# Antibody Fv mutations against a DUF6471 domain

An arginine on a loop between helices was the most distinctive residue of this site on the DUF6471 domain-containing protein from Erythrobacteraceae. Both the heavy chain (HC) and light chain (LC) of the starting Fv met it. All structures and binding outcomes here were computed predictions, with nothing measured.

Target: MANDEKVWEALAKNTLRAAMMQRGVSYAVLAERLEEIGVRDNEVNLRNKVARGRFTAVFLMQCLKALDAEWIHIPGSLDEATGKQGAQHLAKKSRTPD

Starting Fv: VH: EVKLEESGGGLVQPGGSMKLSCVASGFEVFFAIQNWVRQSPEKGLDWVAEISQDGPDIVTHYAESVKGRFTISRDDSKNSVYLQMNNLRPEDTGIYYCTPMYKFQIYWGQGTLVTVSA VL: DVVMTQTPLSLPVSLGDQASISCRSSQSLLGSSGNNRLHWFLQKPGQSPKLLIYKVSNRASGVPERFSGSGSGTDFTLKISRVEAEDLGVYFCSQHSGYELTFGGGTKLEIK

Computed backbone of the complex, before any changes:
């Protein structure tokens, strides 16, 4: 059982990673795009910041700006928040019982 | 259109101080990595300092030859970048350019001459 | 510190000739994204440097098609297919792989 900090950290991580994946942007390319808007970072540091899910709102806005993101998807369930939406049995169990 | 105007150069004695300014228009300085680069006949083009952003933090880097003596700063409300130069040496003589990197482009102002001579 | 070496130091040409300038770095400039942060500048007499080519081969706005750049890793070339009088000046390469910028020593393009 993960504590509440870990669930919220996973939500932050997965939200930003999803925005990157939707746009086909690697950490190496994201680092380059951040430099184009005055933000220094590198592939290793970006991966670590995103993986922890404890980055600042400022960092998140900088990344979204660099991705040309006008919107982000915020997951609506624990399974989606933790990256478990690929687990079909969990999704089907939550939809099956009426 | 991007425009840059450096000012504040002049003649100064060794050990003296001077502050350079760069006023930008056509883009906002906080959306660019800001640099100072100097040019002399002896050294050619020589990078001096950088100011940029890392999350909420302002980050600076300096050439080894100027560390501890020079301070780069910016004022976003005035769309300006500065270089405070202390304990100046004759080898700091040169034309100083502000050189932002903005949208893959590197821009150069007209430069301001700094002469350090007894 | 990344050292940039340019050759030749002086390049006399006739109008209409092809010109070729070489730039070599002491370390690979190839980044993890596949880009090399190698740029070319032209400084005309009495003027400040001006961006000509960025990231090896991309012409800056307003730069004629007769200018082209190539290379990867440590070896880079700027070519001018047909030199015109307005091309006179000093050409510099630079690397921007980290926060420290380093520049080549320059190549003076002179009309014979």
């Amino acid at each position: 059982m993960a504590n509440d900090e870990k669930v919220w950290e996973a939500l932050a991580k997965n939200t930003l990673r999803a925005a990157m994946m939707q746009r086909g942007v690697s950490y190496a390319v994201l680092a380059e795009r951040l430099e184009e808007i005055g933000v220094r970072d590198n592939e290793v540091n970006l991966r670590n910041k995103v993986a922890r899910g404890r980055f600042t709102a400022v960092f998140l806005m900088q990344c979204l700006k660099a991705l040309d993101a006008e919107w982000i998807h915020i997951p609506g369930s624990l399974d989606e928040a933790t990256g478990k939406q690929g687990a079909q049995h969990l999704a089907k169990k939550s939809r099956t019982p009426d | 259109e991007v425009k840059l105007e450096e000012s504040g150069g002049g003649l100064v004695q060794p050990g003296g101080s001077m502050k350079l300014s760069c006023v930008a228009s056509g883009f906002e300085v906080f959306f660019a990595i800001q640099n100072w680069v100097r040019q002399s006949p002896e050294k050619g083009l020589d990078w001096v300092a950088e100011i940029s952003q890392d999350g909420p933090d302002i980050v600076t880097h300096y050439a080894e030859s100027v560390k501890g003596r020079f301070t780069i700063s910016r004022d976003d409300s005035k769309n300006s970048v500065y270089l405070q130069m202390n304990n100046l040496r004759p080898e700091d003589t040169g034309i100083y350019y502000c050189t932002p990197m903005y949208k893959f482009q590197i821009y150069w102002g007209q430069g301001t001459l700094v002469t350090v001579s007894a | 510190d990344v050292v940039m070496t340019q050759t030749p130091l002086s390049l006399p040409v006739s109008l209409g000739d092809q010109a070729s300038i070489s730039c070599r770095s002491s370390q690979s400039l190839l980044g993890s994204s596949g880009n090399n942060r190698l740029h070319w500048f032209l400084q005309k007499p009495g003027q400040s440097p001006k961006l000509l080519i960025y990231k090896v081969s991309n012409r800056a706005s307003g730069v004629p098609e007769r200018f082209s750049g190539s290379g990867s890793g440590t070896d880079f070339t700027l070519k001018i297919s047909r030199v015109e009088a307005e091309d006179l000046g000093v050409y510099f390469c630079s690397q921007h792989s980290g926060y420290e910028l380093t520049f080549g020593g320059g190549t003076k393009l002179e009309i014979k």

Numbering ran sequentially along each chain. HC CDR-H2 lay along the target loop holding that arginine, R40, while CDR-H3 and LC CDR-L1 faced an acidic helix carrying target E32, E35 and E36. Each design was built on and compared with the reference, the best design up to that point.

## HC S52N/K103H

HC S52 in CDR-H2 rested against target R40, and HC K103 in CDR-H3 grazed target E36. Predicted binding deteriorated sharply, and the starting Fv remained the reference. No reliable complex emerged. Asparagine may have crowded the arginine, but the two mutations could not be separated.

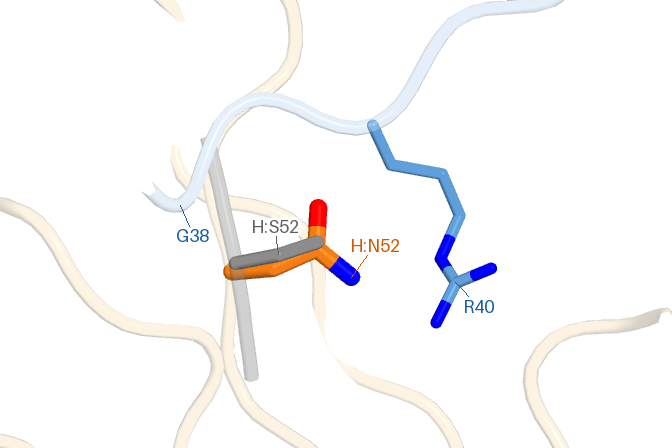
HC S52N near target G38 and R40, with the old side chain gray, the new one orange and target residues blue. Only one of the repeated predictions is pictured each time, with dashes for its possible hydrogen bonds; the text goes by what most predictions agree on, which may be fewer bonds.

## LC S33D

LC S33 in CDR-L1 touched target A28 and hydrogen-bonded to target E32. The variant was predicted to bind less strongly than the reference and was dropped. Aspartate kept the A28 contact but replaced the hydrogen bond with a carboxylate close to E32, so repulsion was the likely cost.

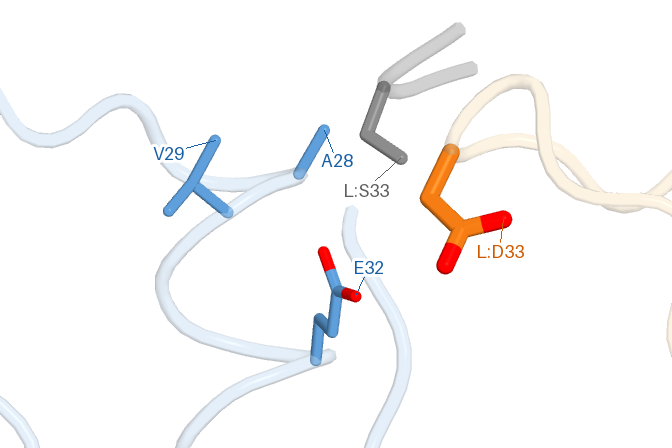
LC S33D with target A28, V29 and E32.

## HC I33S

HC I33 in CDR-H1 nestled against target E35, G38 and R40. Introducing serine severely impaired predicted binding, and it was not kept. The complex could not be placed with confidence. A small polar side chain probably could not fill the space where the target's helix met its loop.

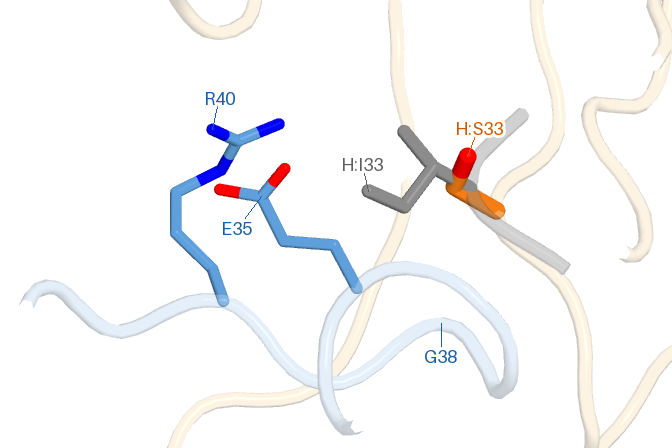
HC I33S with target E35, G38 and R40.

## HC F30L/F104G

HC F30 in CDR-H1 only brushed target I37 and G38, while HC F104 in CDR-H3 lay against target E36. This variant was expected to surpass the reference in binding, and it became the new reference. L30 stayed peripheral, G104 hardly reached E36, and LC K55 gained a salt bridge to that glutamate. Removing the ring at 104 may have made room for the charge pair, though neither mutation was tried alone.

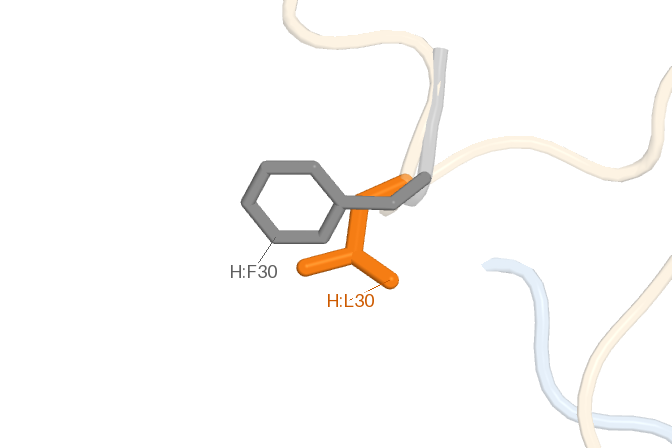
HC F30L, with no target residue close enough to draw.

## LC S33D/Y99P

LC S33 contacted target A28 and hydrogen-bonded to target E32, and LC Y99 in CDR-L3 skimmed target R40. Predicted affinity went down, so the pair was discarded. D33 again put negative charge beside E32, while P99 remained marginal. The aspartate, already unfavorable alone, was the likelier cause.

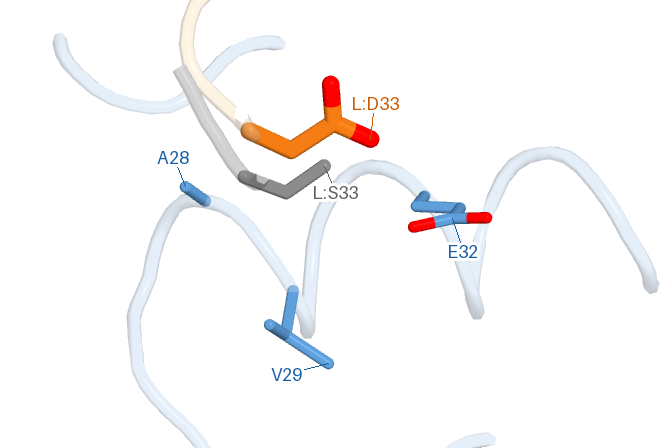
LC S33D beside target A28, V29 and E32.

## HC E50N/G55E

In CDR-H2, HC E50 formed a salt bridge with target R40, and the HC G55 backbone hydrogen-bonded to target Q62. With both mutations, modelled binding was far poorer, and the reference stood. N50 scarcely reached R40. E55 hydrogen-bonded to target T56 and touched V58, F59 and Q62, but HC P56 lost its hold on target T56 and V58. The missing salt bridge, a displaced loop or both could have been responsible.

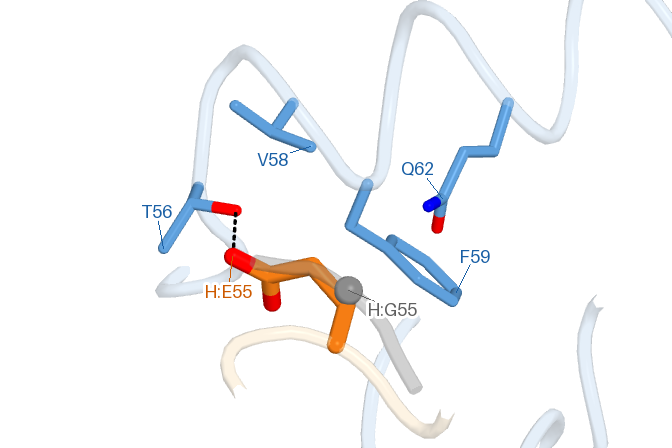
HC G55E with target T56, V58, F59 and Q62.

## HC A32V/G104M

HC A32 in CDR-H1 lay at the fringe of target I37 and G38, and HC G104 at the fringe of target E36. Predicted binding deteriorated, and neither mutation was kept. V32 added little. M104 leaned on E36, which lost its salt bridge with LC K55 and its backbone hydrogen bond with HC K103. As with phenylalanine, bulk at 104 seemed to exclude the salt bridge, although A32V may have contributed.

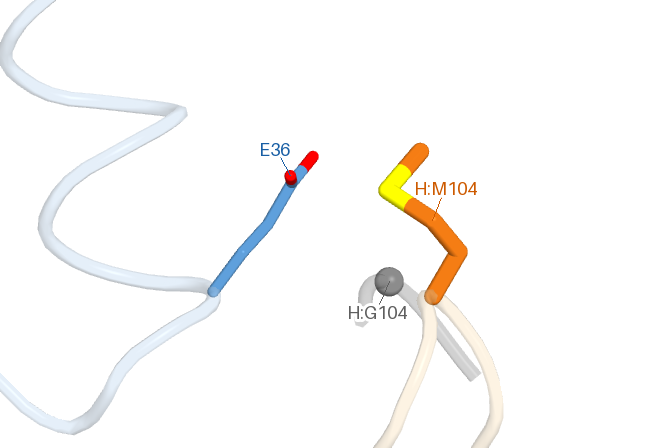
HC G104M with target E36.

## LC N35E/R37K

In CDR-L1, LC N35 hydrogen-bonded to target E32, and LC R37 paired with target E35 while lying near the like-charged target R40. The variant was predicted to bind about as strongly as the reference, which stayed in place. The new glutamate sat close to target E32, but LC K37 bridged to both target E32 and E35. Added attraction may have offset added repulsion.

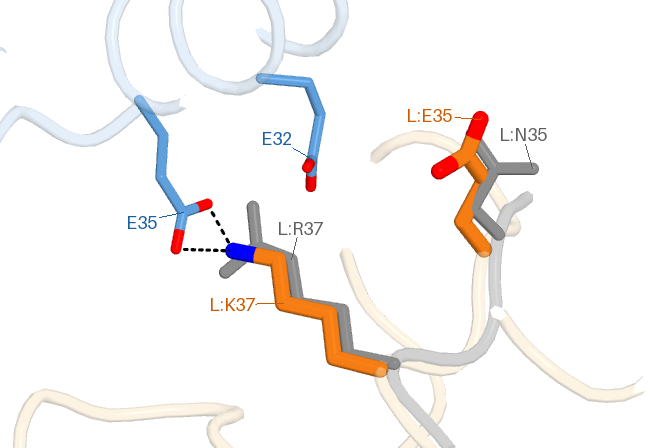
LC N35E and R37K with target E32 and E35.

## HC P56M/Y102H

HC P56 in CDR-H2 sat against target T56 and V58, whereas HC Y102 in CDR-H3 made only slight contact with target E36. Together the mutations impaired predicted binding and were set aside. H102 remained marginal, and M56 touched V58 but not T56. Losing proline's compact fit was a plausible cause.

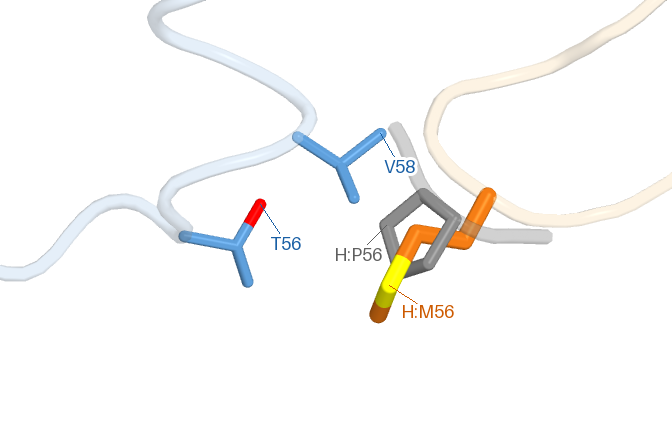
HC P56M with target T56 and V58.

## HC P56D

Here the proline contacting target T56 and V58 was replaced on its own. The variant was expected to fall short of the reference in binding, and proline stayed. D56 retained only the V58 contact, and HC Q53 slipped off target V39. Aspartate presumably offered neither the nonpolar surface nor the backbone restraint of the ring.

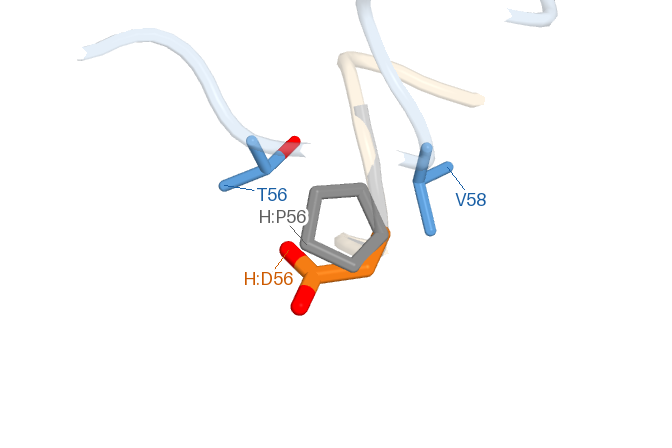
HC P56D with target T56 and V58.

## HC K103W with LC R37K

HC K103 made a backbone hydrogen bond with target E36, and LC R37 a salt bridge with target E35. Predicted affinity fell, leaving the reference unchanged. Both interactions survived, but W103 pressed on target E36 and I37, and HC F31 lost its contact with I37. Tryptophan may have displaced F31, though the effect of R37K was not isolated.

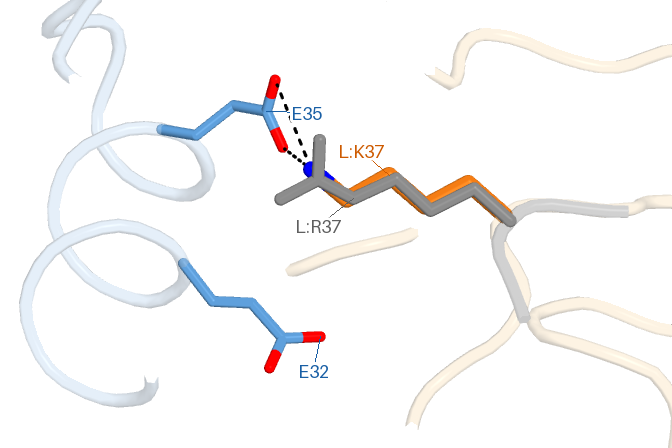
LC R37K with target E32 and E35.

## HC G55N

HC G55 met target Q62 through a backbone hydrogen bond. With asparagine there, computed binding was much poorer, and glycine was retained. N55 hydrogen-bonded to Q62 and touched target F59, yet HC P56 came away from target T56. As with G55E, a side chain brought new contacts while disturbing its neighbor, suggesting that this turn needed glycine's small size or backbone freedom.

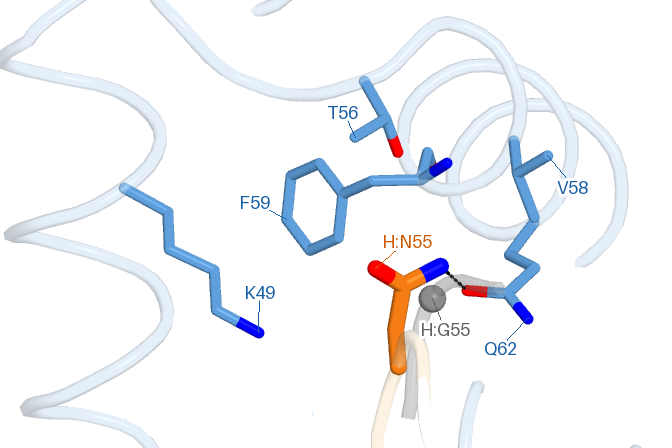
HC G55N with target K49, T56, V58, F59 and Q62.

## HC L30K

HC L30 lay just within reach of target I37 and G38. Binding deteriorated in the prediction, so leucine stayed. K30 itself only grazed I37, but adjacent HC F31 lost its packing against target I37 and K65. A charged residue here may have shifted CDR-H1.

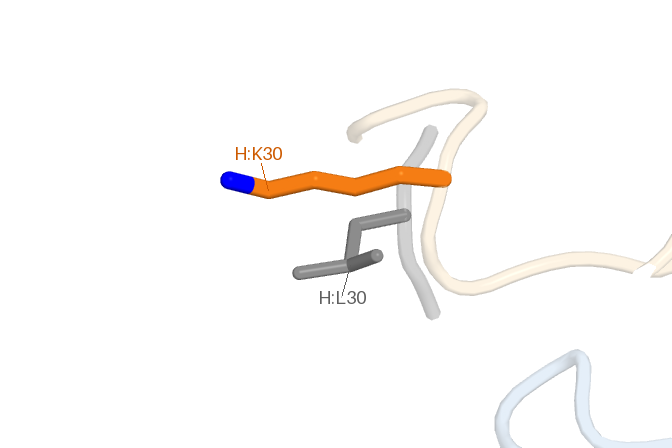
HC L30K, with no target residue near enough to show.

## HC L30Y

The same leucine, on the edge of target I37 and G38, was changed to tyrosine. This variant was predicted to bind about as well as the reference and did not replace it. Y30 was equally peripheral. HC F31 lost target I37 but kept K65, so the position appeared to accommodate an uncharged ring more easily than lysine.

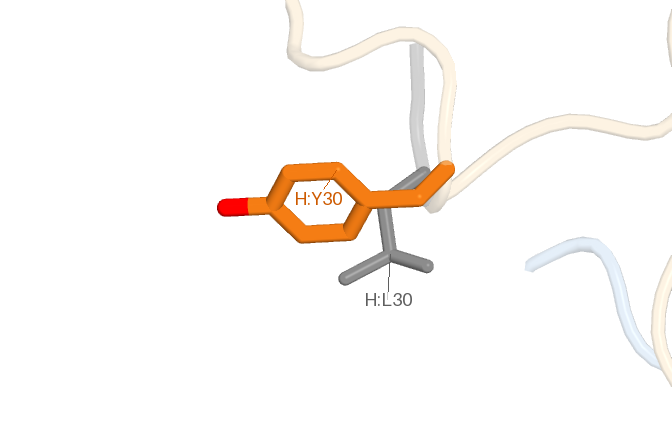
HC L30Y, with no target residue within drawing range.

## HC D54N

HC D54 in CDR-H2 formed a salt bridge with target K49 but also sat near the negatively charged target D41. Asparagine improved predicted binding, and this design became the reference, carrying HC F30L/F104G with it. N54 hydrogen-bonded to target D41, K49 and the R40 backbone, while HC E50 and LC Y99 settled against R40. The neutral amide probably relieved repulsion and, as both donor and acceptor, suited the opposite charges around it.

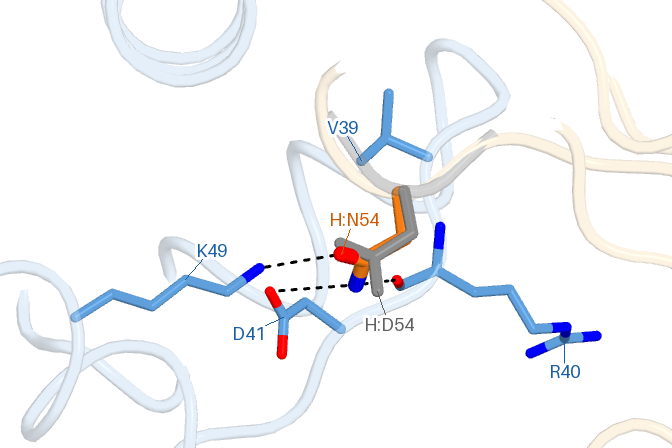
HC D54N with target V39, R40, D41 and K49.

## HC P56S

HC P56, now following N54 and G55, still rested on target T56 and V58. The serine variant was expected to bind less well than the reference and was not adopted. S56 lost T56 and barely reached V58, and HC E50 packed less closely on target R40. A small, flexible replacement apparently loosened CDR-H2.

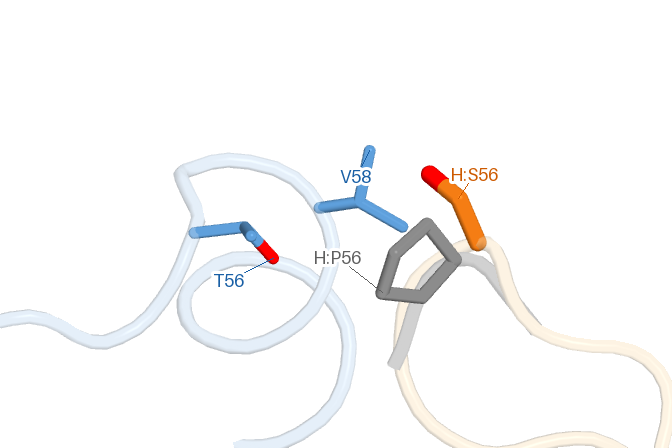
HC P56S with target T56 and V58.

## HC P56M

Methionine was tried alone in place of the proline touching target T56 and V58. Predicted affinity declined, and the reference was kept. M56 held V58 but missed T56, and HC E50 again lost packing on target R40, despite new contacts elsewhere in CDR-H2. Since every replacement lost T56, proline's shape seemed to matter beyond its hydrophobicity.

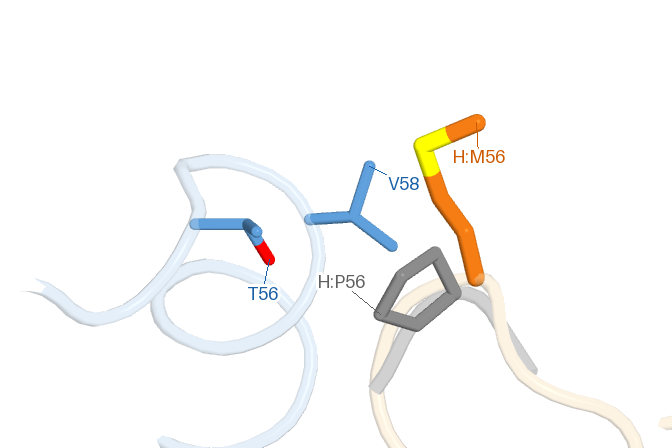
HC P56M beside target T56 and V58.

## LC S32P/H96D

LC S32 in CDR-L1 lightly touched target A28 and E43, and LC H96 in CDR-L3 lightly touched target E35. Modelled binding was comparable with both mutations, and the reference was unchanged. P32 settled on A28, D96 made no lasting target contact, and HC M101 came off target E35. These small changes may have cancelled out or mattered little.

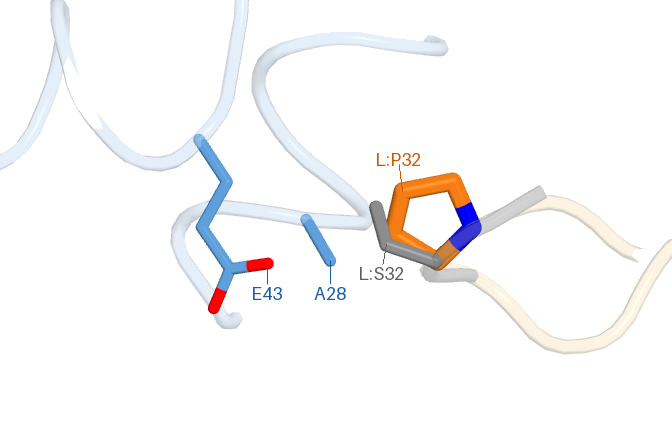
LC S32P with target A28 and E43.

## The resulting Fv

The best design overall was HC F30L/D54N/F104G with the original LC. It was predicted to bind far better than the starting Fv, although confidence in its interface was only moderate.

Final Fv: VH: EVKLEESGGGLVQPGGSMKLSCVASGFEVLFAIQNWVRQSPEKGLDWVAEISQNGPDIVTHYAESVKGRFTISRDDSKNSVYLQMNNLRPEDTGIYYCTPMYKGQIYWGQGTLVTVSA VL: DVVMTQTPLSLPVSLGDQASISCRSSQSLLGSSGNNRLHWFLQKPGQSPKLLIYKVSNRASGVPERFSGSGSGTDFTLKISRVEAEDLGVYFCSQHSGYELTFGGGTKLEIK

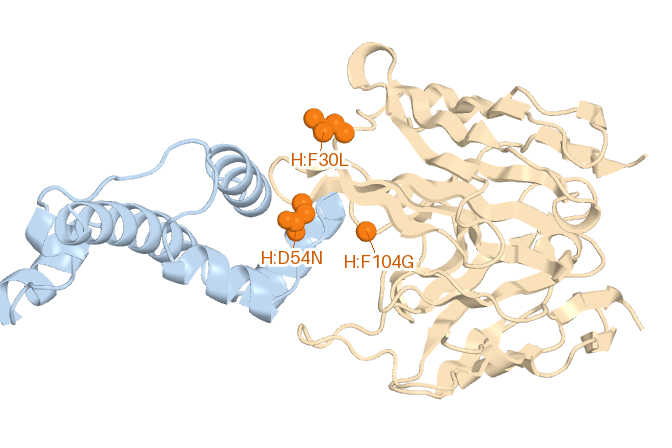
The final complex, with the target pale blue, the Fv pale orange and side chains that differ from the start as orange spheres.

## What the target wanted from a binder

Around target R40, the predictions favored hydrophobic bulk at HC I33 and a neutral amide at HC 54, between target D41 and K49. HC E50 supplied a salt bridge and HC Q53 backbone hydrogen bonds, though neither was varied alone. HC G55 and P56 were preferred against target T56, V58 and Q62, with every substitution lowering predicted binding.

Along the acidic helix, the favored design offered neutral hydrogen-bonding groups at LC S33 and N35, and positive charges at LC R37 and K55. Glycine at HC 104 appeared to leave target E36 accessible, while HC F31 covered target I37 and K65.

The predictions argued against uncompensated negative charge beside target E32 or D41, a small polar residue at HC 33, lysine at HC 30, any change to HC G55 or P56 among those tried and, more tentatively, large nonpolar side chains at HC 103 or 104.